Engineer: The target is the alpha subunit of phenylalanyl-tRNA synthetase from Flavobacteriaceae, possibly just one domain: MRKDIDIPEVTDVHIAIVREWNTEYEWFDWYAYVINERKLPIEMVMVVSKGSDGQRKTATMRHAFPVVGPRDSQKVELIQAEVLEFDNQFDLSFFCEGKLYDKSFRFPKGSVTEKTIGKLPLLEAKGAMAQ

The starting binder is a nanobody, numbered sequentially rather than by an antibody scheme: QVQLQESGGGLVQAGGSLRLSCAASGSLSSYPRAGWYRQAPGKEREFVATISRRGSTYYADSVKGRFTISRDNAKNTVYLQMNSLKPEDTAVYYCAVASYDDGRNRYTKRYWGQGTQVTVSS

In silico complex, binder last:
Amino acid sequence: MRKDIDIPEVTDVHIAIVREWNTEYEWFDWYAYVINERKLPIEMVMVVSKGSDGQRKTATMRHAFPVVGPRDSQKVELIQAEVLEFDNQFDLSFFCEGKLYDKSFRFPKGSVTEKTIGKLPLLEAKGAMAQ
Amino acid sequence: QVQLQESGGGLVQAGGSLRLSCAASGSLSSYPRAGWYRQAPGKEREFVATISRRGSTYYADSVKGRFTISRDNAKNTVYLQMNSLKPEDTAVYYCAVASYDDGRNRYTKRYWGQGTQVTVSS
């Protein structure tokens, strides 16, 4: 075990909620993505998502990805429109160059709408970056 | 399994209005997404409008500002109000809903109605 001083700051890796055409169902849906703007791959990526409105909670979802390549992105999960009415938190961890990184990303309730989305790095679709 | 029945189609002059209805055989509130699609002769089916369970809507650019989708969960019905109709709106209009698995956080199946013909004459 290393002491907590070995937890470096997360830079150039983001969580976004993206409006994307669902080709199977032929409508737009919202998806969570990991966006890796680093020039190196990130490895052993774990995303844990949960939402709350103070009383109710969404199911905790856990997603693992062996690698997200340099300057690339990874779709994580579908986010139903009703879930955007919750405060949503995504806990991200990954390794890069043998170092462990982790960070919590948040989307306040009501912060992700058709009117609030914009351009994202590395993606053609529009969305919102986590805070 | 839900069954969907569209109604309200017909012949209308350009500039006119029609209101389509889609009656669901079961509880519409069980389906987080509902939508309208259309297929013109010789063309592929295309998206028209969707509505979420809580009422968030999205429209194809070609109908935005002229069409309004709505849903009434108490009546188990989805509506499409079509105003300022144009000849290019002529198509068979289909209603669809999708079931959802909350535990797996994904859609599982999409159900279609039989369609209703809308014909807009110039």
């Amino acid at each position: 075990m290393r002491k907590d001083i070995d937890i470096p700051e997360v830079t150039d890796v983001h969580i976004a909620i993206v409006r994307e055409w669902n080709t199977e169902y032929e409508w737009f849906d919202w998806y969570a993505y990991v966006i890796n703007e680093r020039k190196l791959p990130i490895e052993m990526v774990m995303v844990v998502s949960k939402g709350s409105d103070g009383q109710r909670k969404t199911a905790t979802m856990r997603h693992a990805f062996p690698v997200v390549g340099p300057r690339d992105s990874q779709k994580v999960e579908l986010i139903q429109a009703e879930v955007l009415e919750f405060d949503n938190q995504f806990d991200l961890s990954f390794f890069c160059e043998g170092k462990l990184y982790d960070k919590s990303f948040r989307f306040p309730k009501g912060s992700v709408t058709e009117k609030t989305i914009g351009k994202l790095p590395l993606l053609e679709a529009k969305g919102a970056m986590a805070q | 399994q839900v069954q969907l029945q569209e109604s309200g189609g017909g012949l209308v002059q350009a500039g006119g209005s029609l209101r389509l209805s889609c009656a669901a055989s079961g509880s519409l509130s069980s389906y987080p997404r509902a939508g309208w699609y259309r297929q013109a002769p010789g063309k592929e089916r295309e998206f028209v409008a969707t509505i979420s369970r809580r009422g968030s809507t999205y429209y194809a650019d070609s109908v935005k500002g002229r069409f309004t989708i709505s849903r009434d969960n108490a009546k188990n019905t989805v509506y499409l109000q079509m105003n300022s109709l144009k000849p290019e709106d002529t198509a068979v209009y289909y209603c669809a809903v999708a079931s959802y698995d909350d535990g797996r956080n994904r859609y599982t199946k999409r159900y279609w109605g039989q369609g209703t013909q809308v014909t807009v004459s110039s």

What is the site like?

Analyst: Every structure and outcome here comes from prediction, not measurement. The site mixes the target's aromatic W21, Y25, W27 and F28 with its acidic E26, D29, E82 and E114. All three binder CDR loops and part of the framework meet it. Each trial is compared with the reference, the best design so far.

Engineer: Does T to W at position 50 strengthen predicted binding?

Analyst: No, predicted binding gets far weaker. This CDR2 threonine rests against the target's W27, while the tryptophan variant cannot be placed reliably. The large ring probably needs more room than there is.

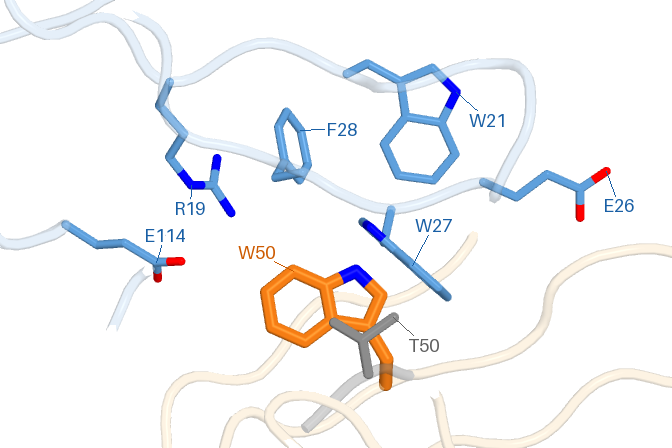
T to W at position 50, with the old side chain gray, the new one orange and target residues including W21, W27 and F28 blue. The close-ups each come from a single predicted structure, whose polar contacts are dashed; the discussion ignores those that don't recur across predictions.

Engineer: Is the variant with R to K at position 54 predicted to bind more strongly?

Analyst: No, it is predicted to bind far more weakly. The CDR2 arginine lies against the target's E82, and with lysine no dependable complex emerges. Both are positive, and the contacts do not explain so large a drop.

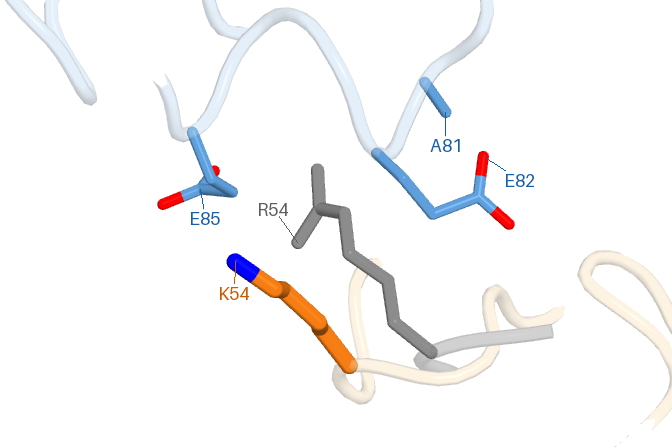
R to K at position 54, with the target's A81, E82 and E85.

Engineer: For predicted binding, is Y to S at position 107 an improvement or a regression?

Analyst: A large regression. This CDR3 tyrosine nestles against the target's Y25, W27, D29 and L78 and hydrogen-bonds to that aspartate. Serine leaves the binder's placement uncertain, presumably because its hydroxyl comes without the ring's reach and surface.

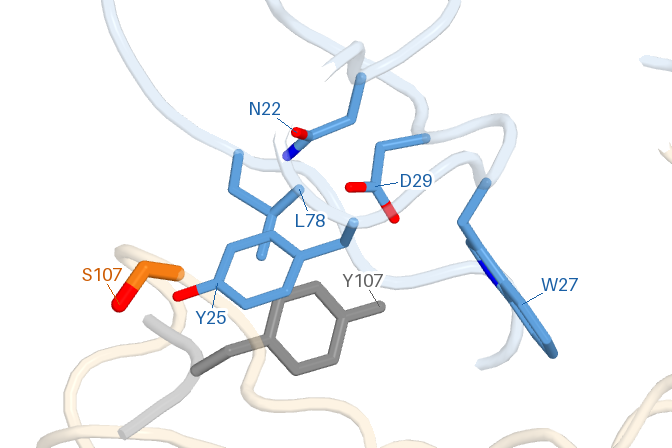
Y to S at position 107, with the target's Y25, W27, D29 and L78.

Engineer: Does Y to Q at position 58 strengthen modelled binding?

Analyst: Yes, modelled binding strengthens, and this becomes the reference. The CDR2 tyrosine touches the target's R19, F28 and E114. Glutamine keeps the latter two and hydrogen-bonds to the F28 backbone, which may suit its flexible amide. Elsewhere, binder F47 gains contact with target F28, and binder K64 forms a salt bridge with target E114. Binder A98 loses contact with target Y25, and binder N105 its hydrogen bond to target E77.

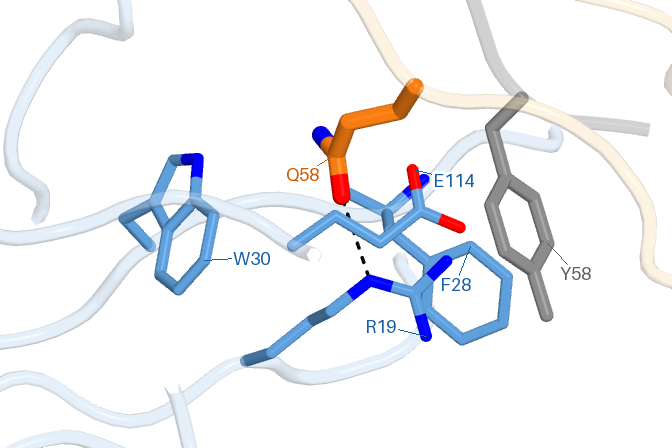
Y to Q at position 58, with the target's R19, F28, W30 and E114.

Engineer: Is the variant with P to I at position 32 expected to bind more strongly?

Analyst: No, it is expected to bind more weakly. Either CDR1 residue only grazes the target's Q80 and E82, and binder Y107 even regains contact with target D29, so the contacts do not explain the loss. Proline's rigidity may help shape the loop.

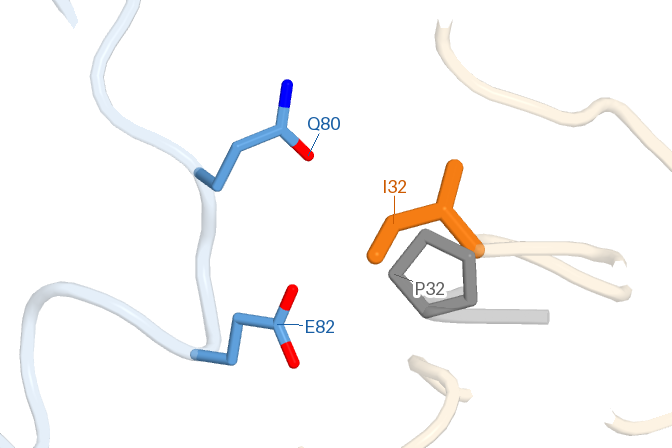
P to I at position 32, with the target's Q80 and E82.

Engineer: Is Y to K at position 107 an improvement or a regression over the reference?

Analyst: A large regression in predicted binding. Here the tyrosine lies against the target's Y25 and W27, and its backbone hydrogen-bonds to the former. Lysine yields no trustworthy arrangement. Together with the serine trial, this suggests that the aromatic patch favors a broad ring.

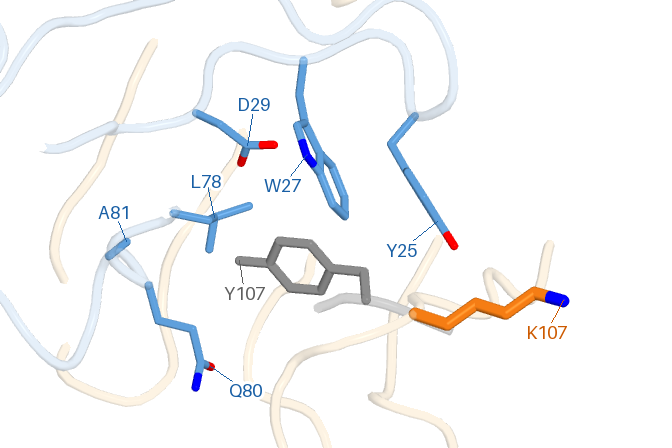
Y to K at position 107, overlaid on the earlier design's pose, with the target's Y25, W27, D29 and L78.

Engineer: Does Y to R at position 59 strengthen computed binding?

Analyst: No, computed binding stays about the same, so the reference stands. The CDR2 tyrosine hydrogen-bonds through its backbone to the target's E114, whereas arginine only brushes the target's R19 and E114. Neither side chain seems to contribute much.

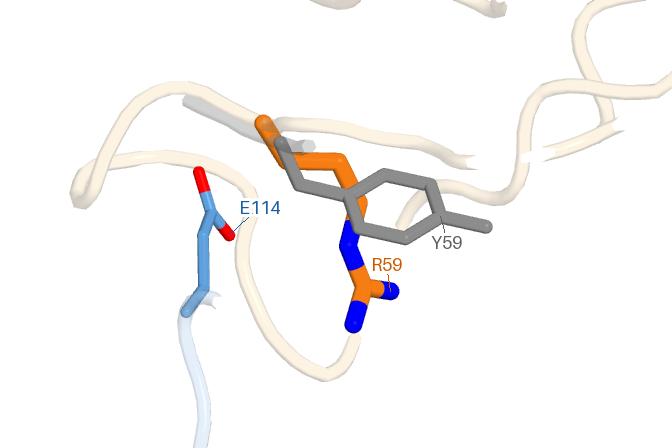
Y to R at position 59, with the target's E114.

Engineer: Is the variant with R to F at position 110 predicted to bind more strongly?

Analyst: No, far more weakly in the prediction. This CDR3 arginine leans on the target's Y25, hydrogen-bonds to its backbone and forms a salt bridge with target E26. Phenylalanine can supply neither polar interaction, which may be why the variant has no reliable placement.

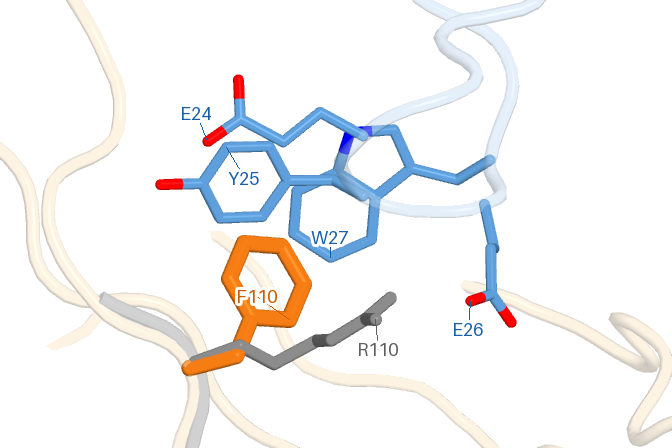
R to F at position 110, overlaid on the earlier design's pose, with the target's E24, Y25 and E26.

Engineer: For modelled binding, is N to Q at position 105 an improvement or a regression?

Analyst: Neither; it performs on par and is not kept. The CDR3 asparagine hydrogen-bonds to the backbone of target L78. The longer glutamine instead touches the target's M61 and E77 and hydrogen-bonds to that glutamate, apparently an even trade.

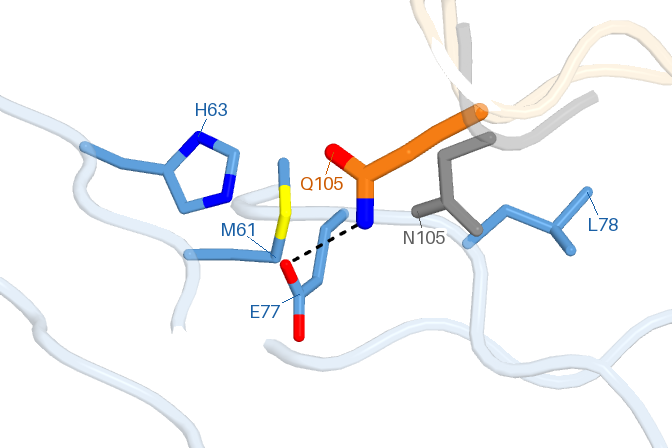
N to Q at position 105, with the target's M61, E77 and L78.

Engineer: Does D to N at position 102 strengthen predicted binding?

Analyst: No, predicted binding is about the same, and aspartate stays. Both CDR3 residues scarcely reach the target's Q80, so the charge here seems unimportant. The salt bridge from binder R110 to target E26 also disappears without evident cost.

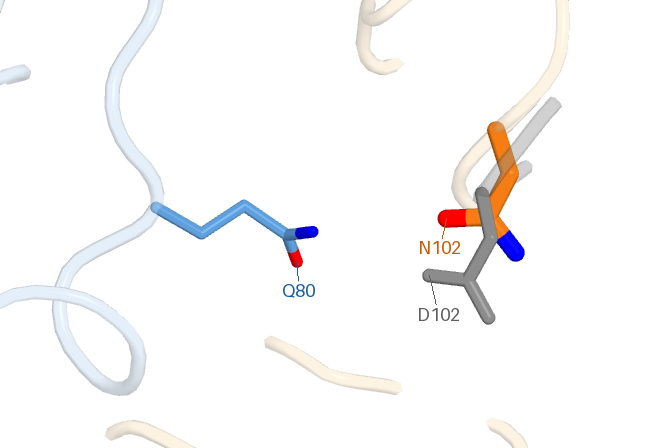
D to N at position 102, with the target's Q80.

Engineer: Is the variant with R to Y at position 110 expected to bind more strongly?

Analyst: No, it is expected to bind far more weakly. Arginine engages the target's Y25 and E26, while tyrosine, like phenylalanine, gives no convincing complex. Since the previous trial tolerates losing the salt bridge, arginine's shape and its hydrogen bond to the target's backbone may matter beyond its charge.

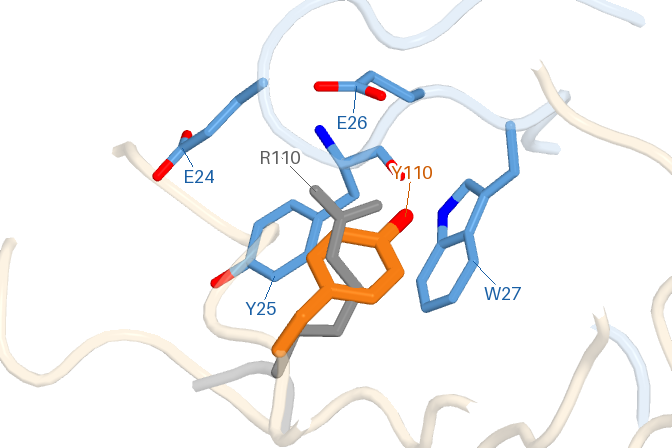
R to Y at position 110, overlaid on the earlier design's pose, with the target's E24, Y25 and E26.

Engineer: For computed binding, is R to K at position 33 an improvement or a regression?

Analyst: An improvement, and it joins Q58 in the reference. Like arginine, this CDR1 lysine rests on target W27, hydrogen-bonds to the backbone of target F28 and forms a salt bridge with target D29. Binder A98 regains contact with target Y25, and binder Y107 its hydrogen bond to target D29. The smaller charged group may let these neighbors settle closer.

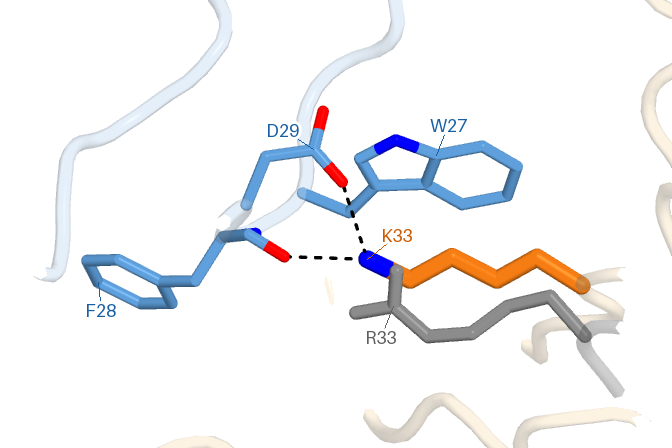
R to K at position 33, with the target's W27, F28 and D29.

Engineer: On this reference, does R to K at position 54 strengthen modelled binding?

Analyst: No, modelled binding stays about the same, and the substitution is not kept. Lysine preserves the contact with target E82 but sits near the target's R56, another positive charge. The contrast with its large loss in the starting design suggests that the effect depends on the surrounding sequence.

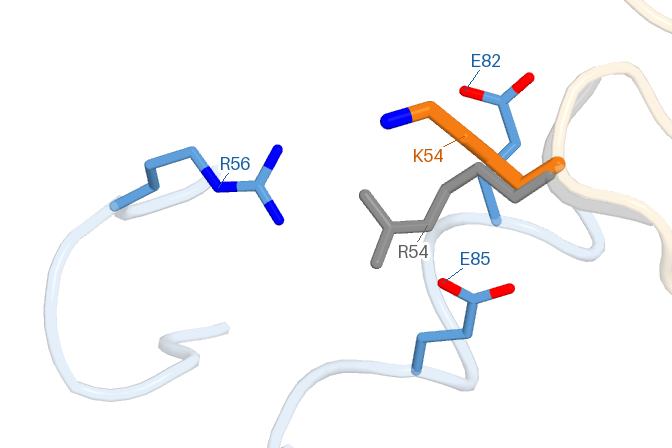
R to K at position 54, with the target's R56, E82 and E85.

Engineer: Is the variant with R to S at position 54 predicted to bind more strongly?

Analyst: Yes, it is predicted to bind more strongly, and it becomes the reference. Serine touches the target's E82 just as arginine does, so the contacts offer no clear cause. A small, neutral side chain may sit more comfortably near the target's R56 than either long, positive one.

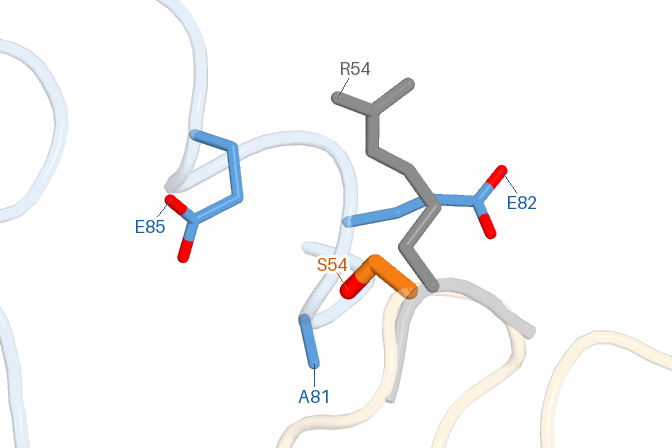
R to S at position 54, with the target's A81, E82 and E85.

Engineer: For predicted binding, is T to L at position 50 an improvement or a regression?

Analyst: Neither; it is on par, so threonine stays. Leucine still meets the target's W27. Binder P32 and K33 gain contacts with target Q80, and binder Q58 with target F28. However, binder K33 loses its hydrogen bond to the target's backbone, and binder F47 loses the target's W27 and F28. These shifts seem to cancel, suggesting room for leucine though not tryptophan.

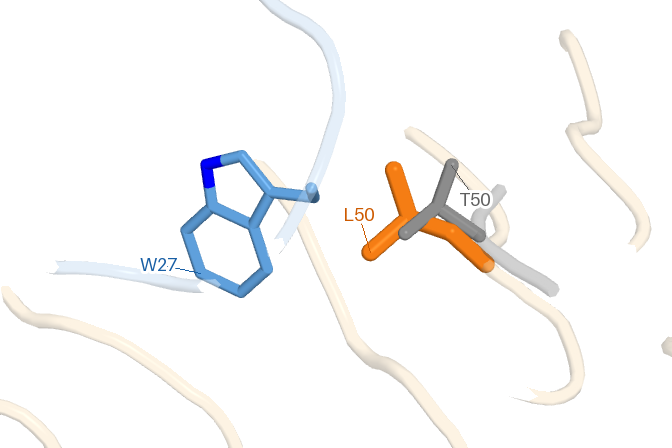
T to L at position 50, with the target's W27.

Engineer: Which design is best overall?

Analyst: The one combining Y to Q at position 58, R to K at position 33 and R to S at position 54. Its modelled interface is confident, and it is predicted to bind far better than the start: QVQLQESGGGLVQAGGSLRLSCAASGSLSSYPKAGWYRQAPGKEREFVATISRSGSTQYADSVKGRFTISRDNAKNTVYLQMNSLKPEDTAVYYCAVASYDDGRNRYTKRYWGQGTQVTVSS

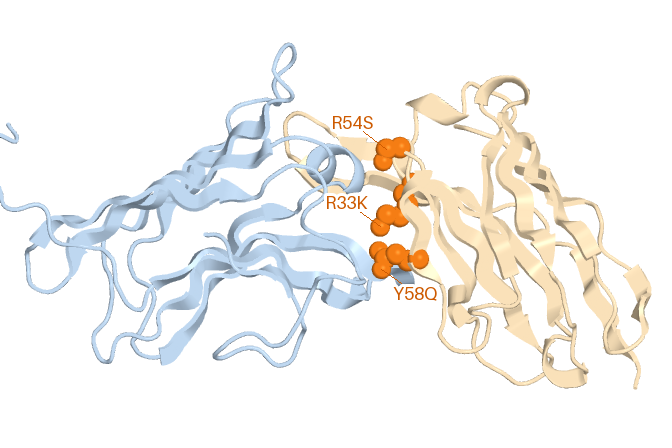
The final complex, with the target pale blue, the binder pale orange and side chains that differ from the start as orange spheres.

Engineer: What does this target want from a binder?

Analyst: The predictions favor a core built around the target's stretch from Y25 to D29. On the binder, that means tyrosine at 107 against the aromatic patch, arginine at 110 for backbone hydrogen bonds and target E26, and lysine at 33 beside target D29. Binder Y37, F47, R53 and Y100 add contacts, though no trial tests them.

Around that core, they favor glutamine at binder position 58, which hydrogen-bonds to target R19 in the final model, serine at 54, proline at 32 and a modest side chain at 50. Positions 59, 102 and 105 tolerate the substitutions tried. The predictions argue against tryptophan at 50, losing the ring at 107 and putting an aromatic residue at 110.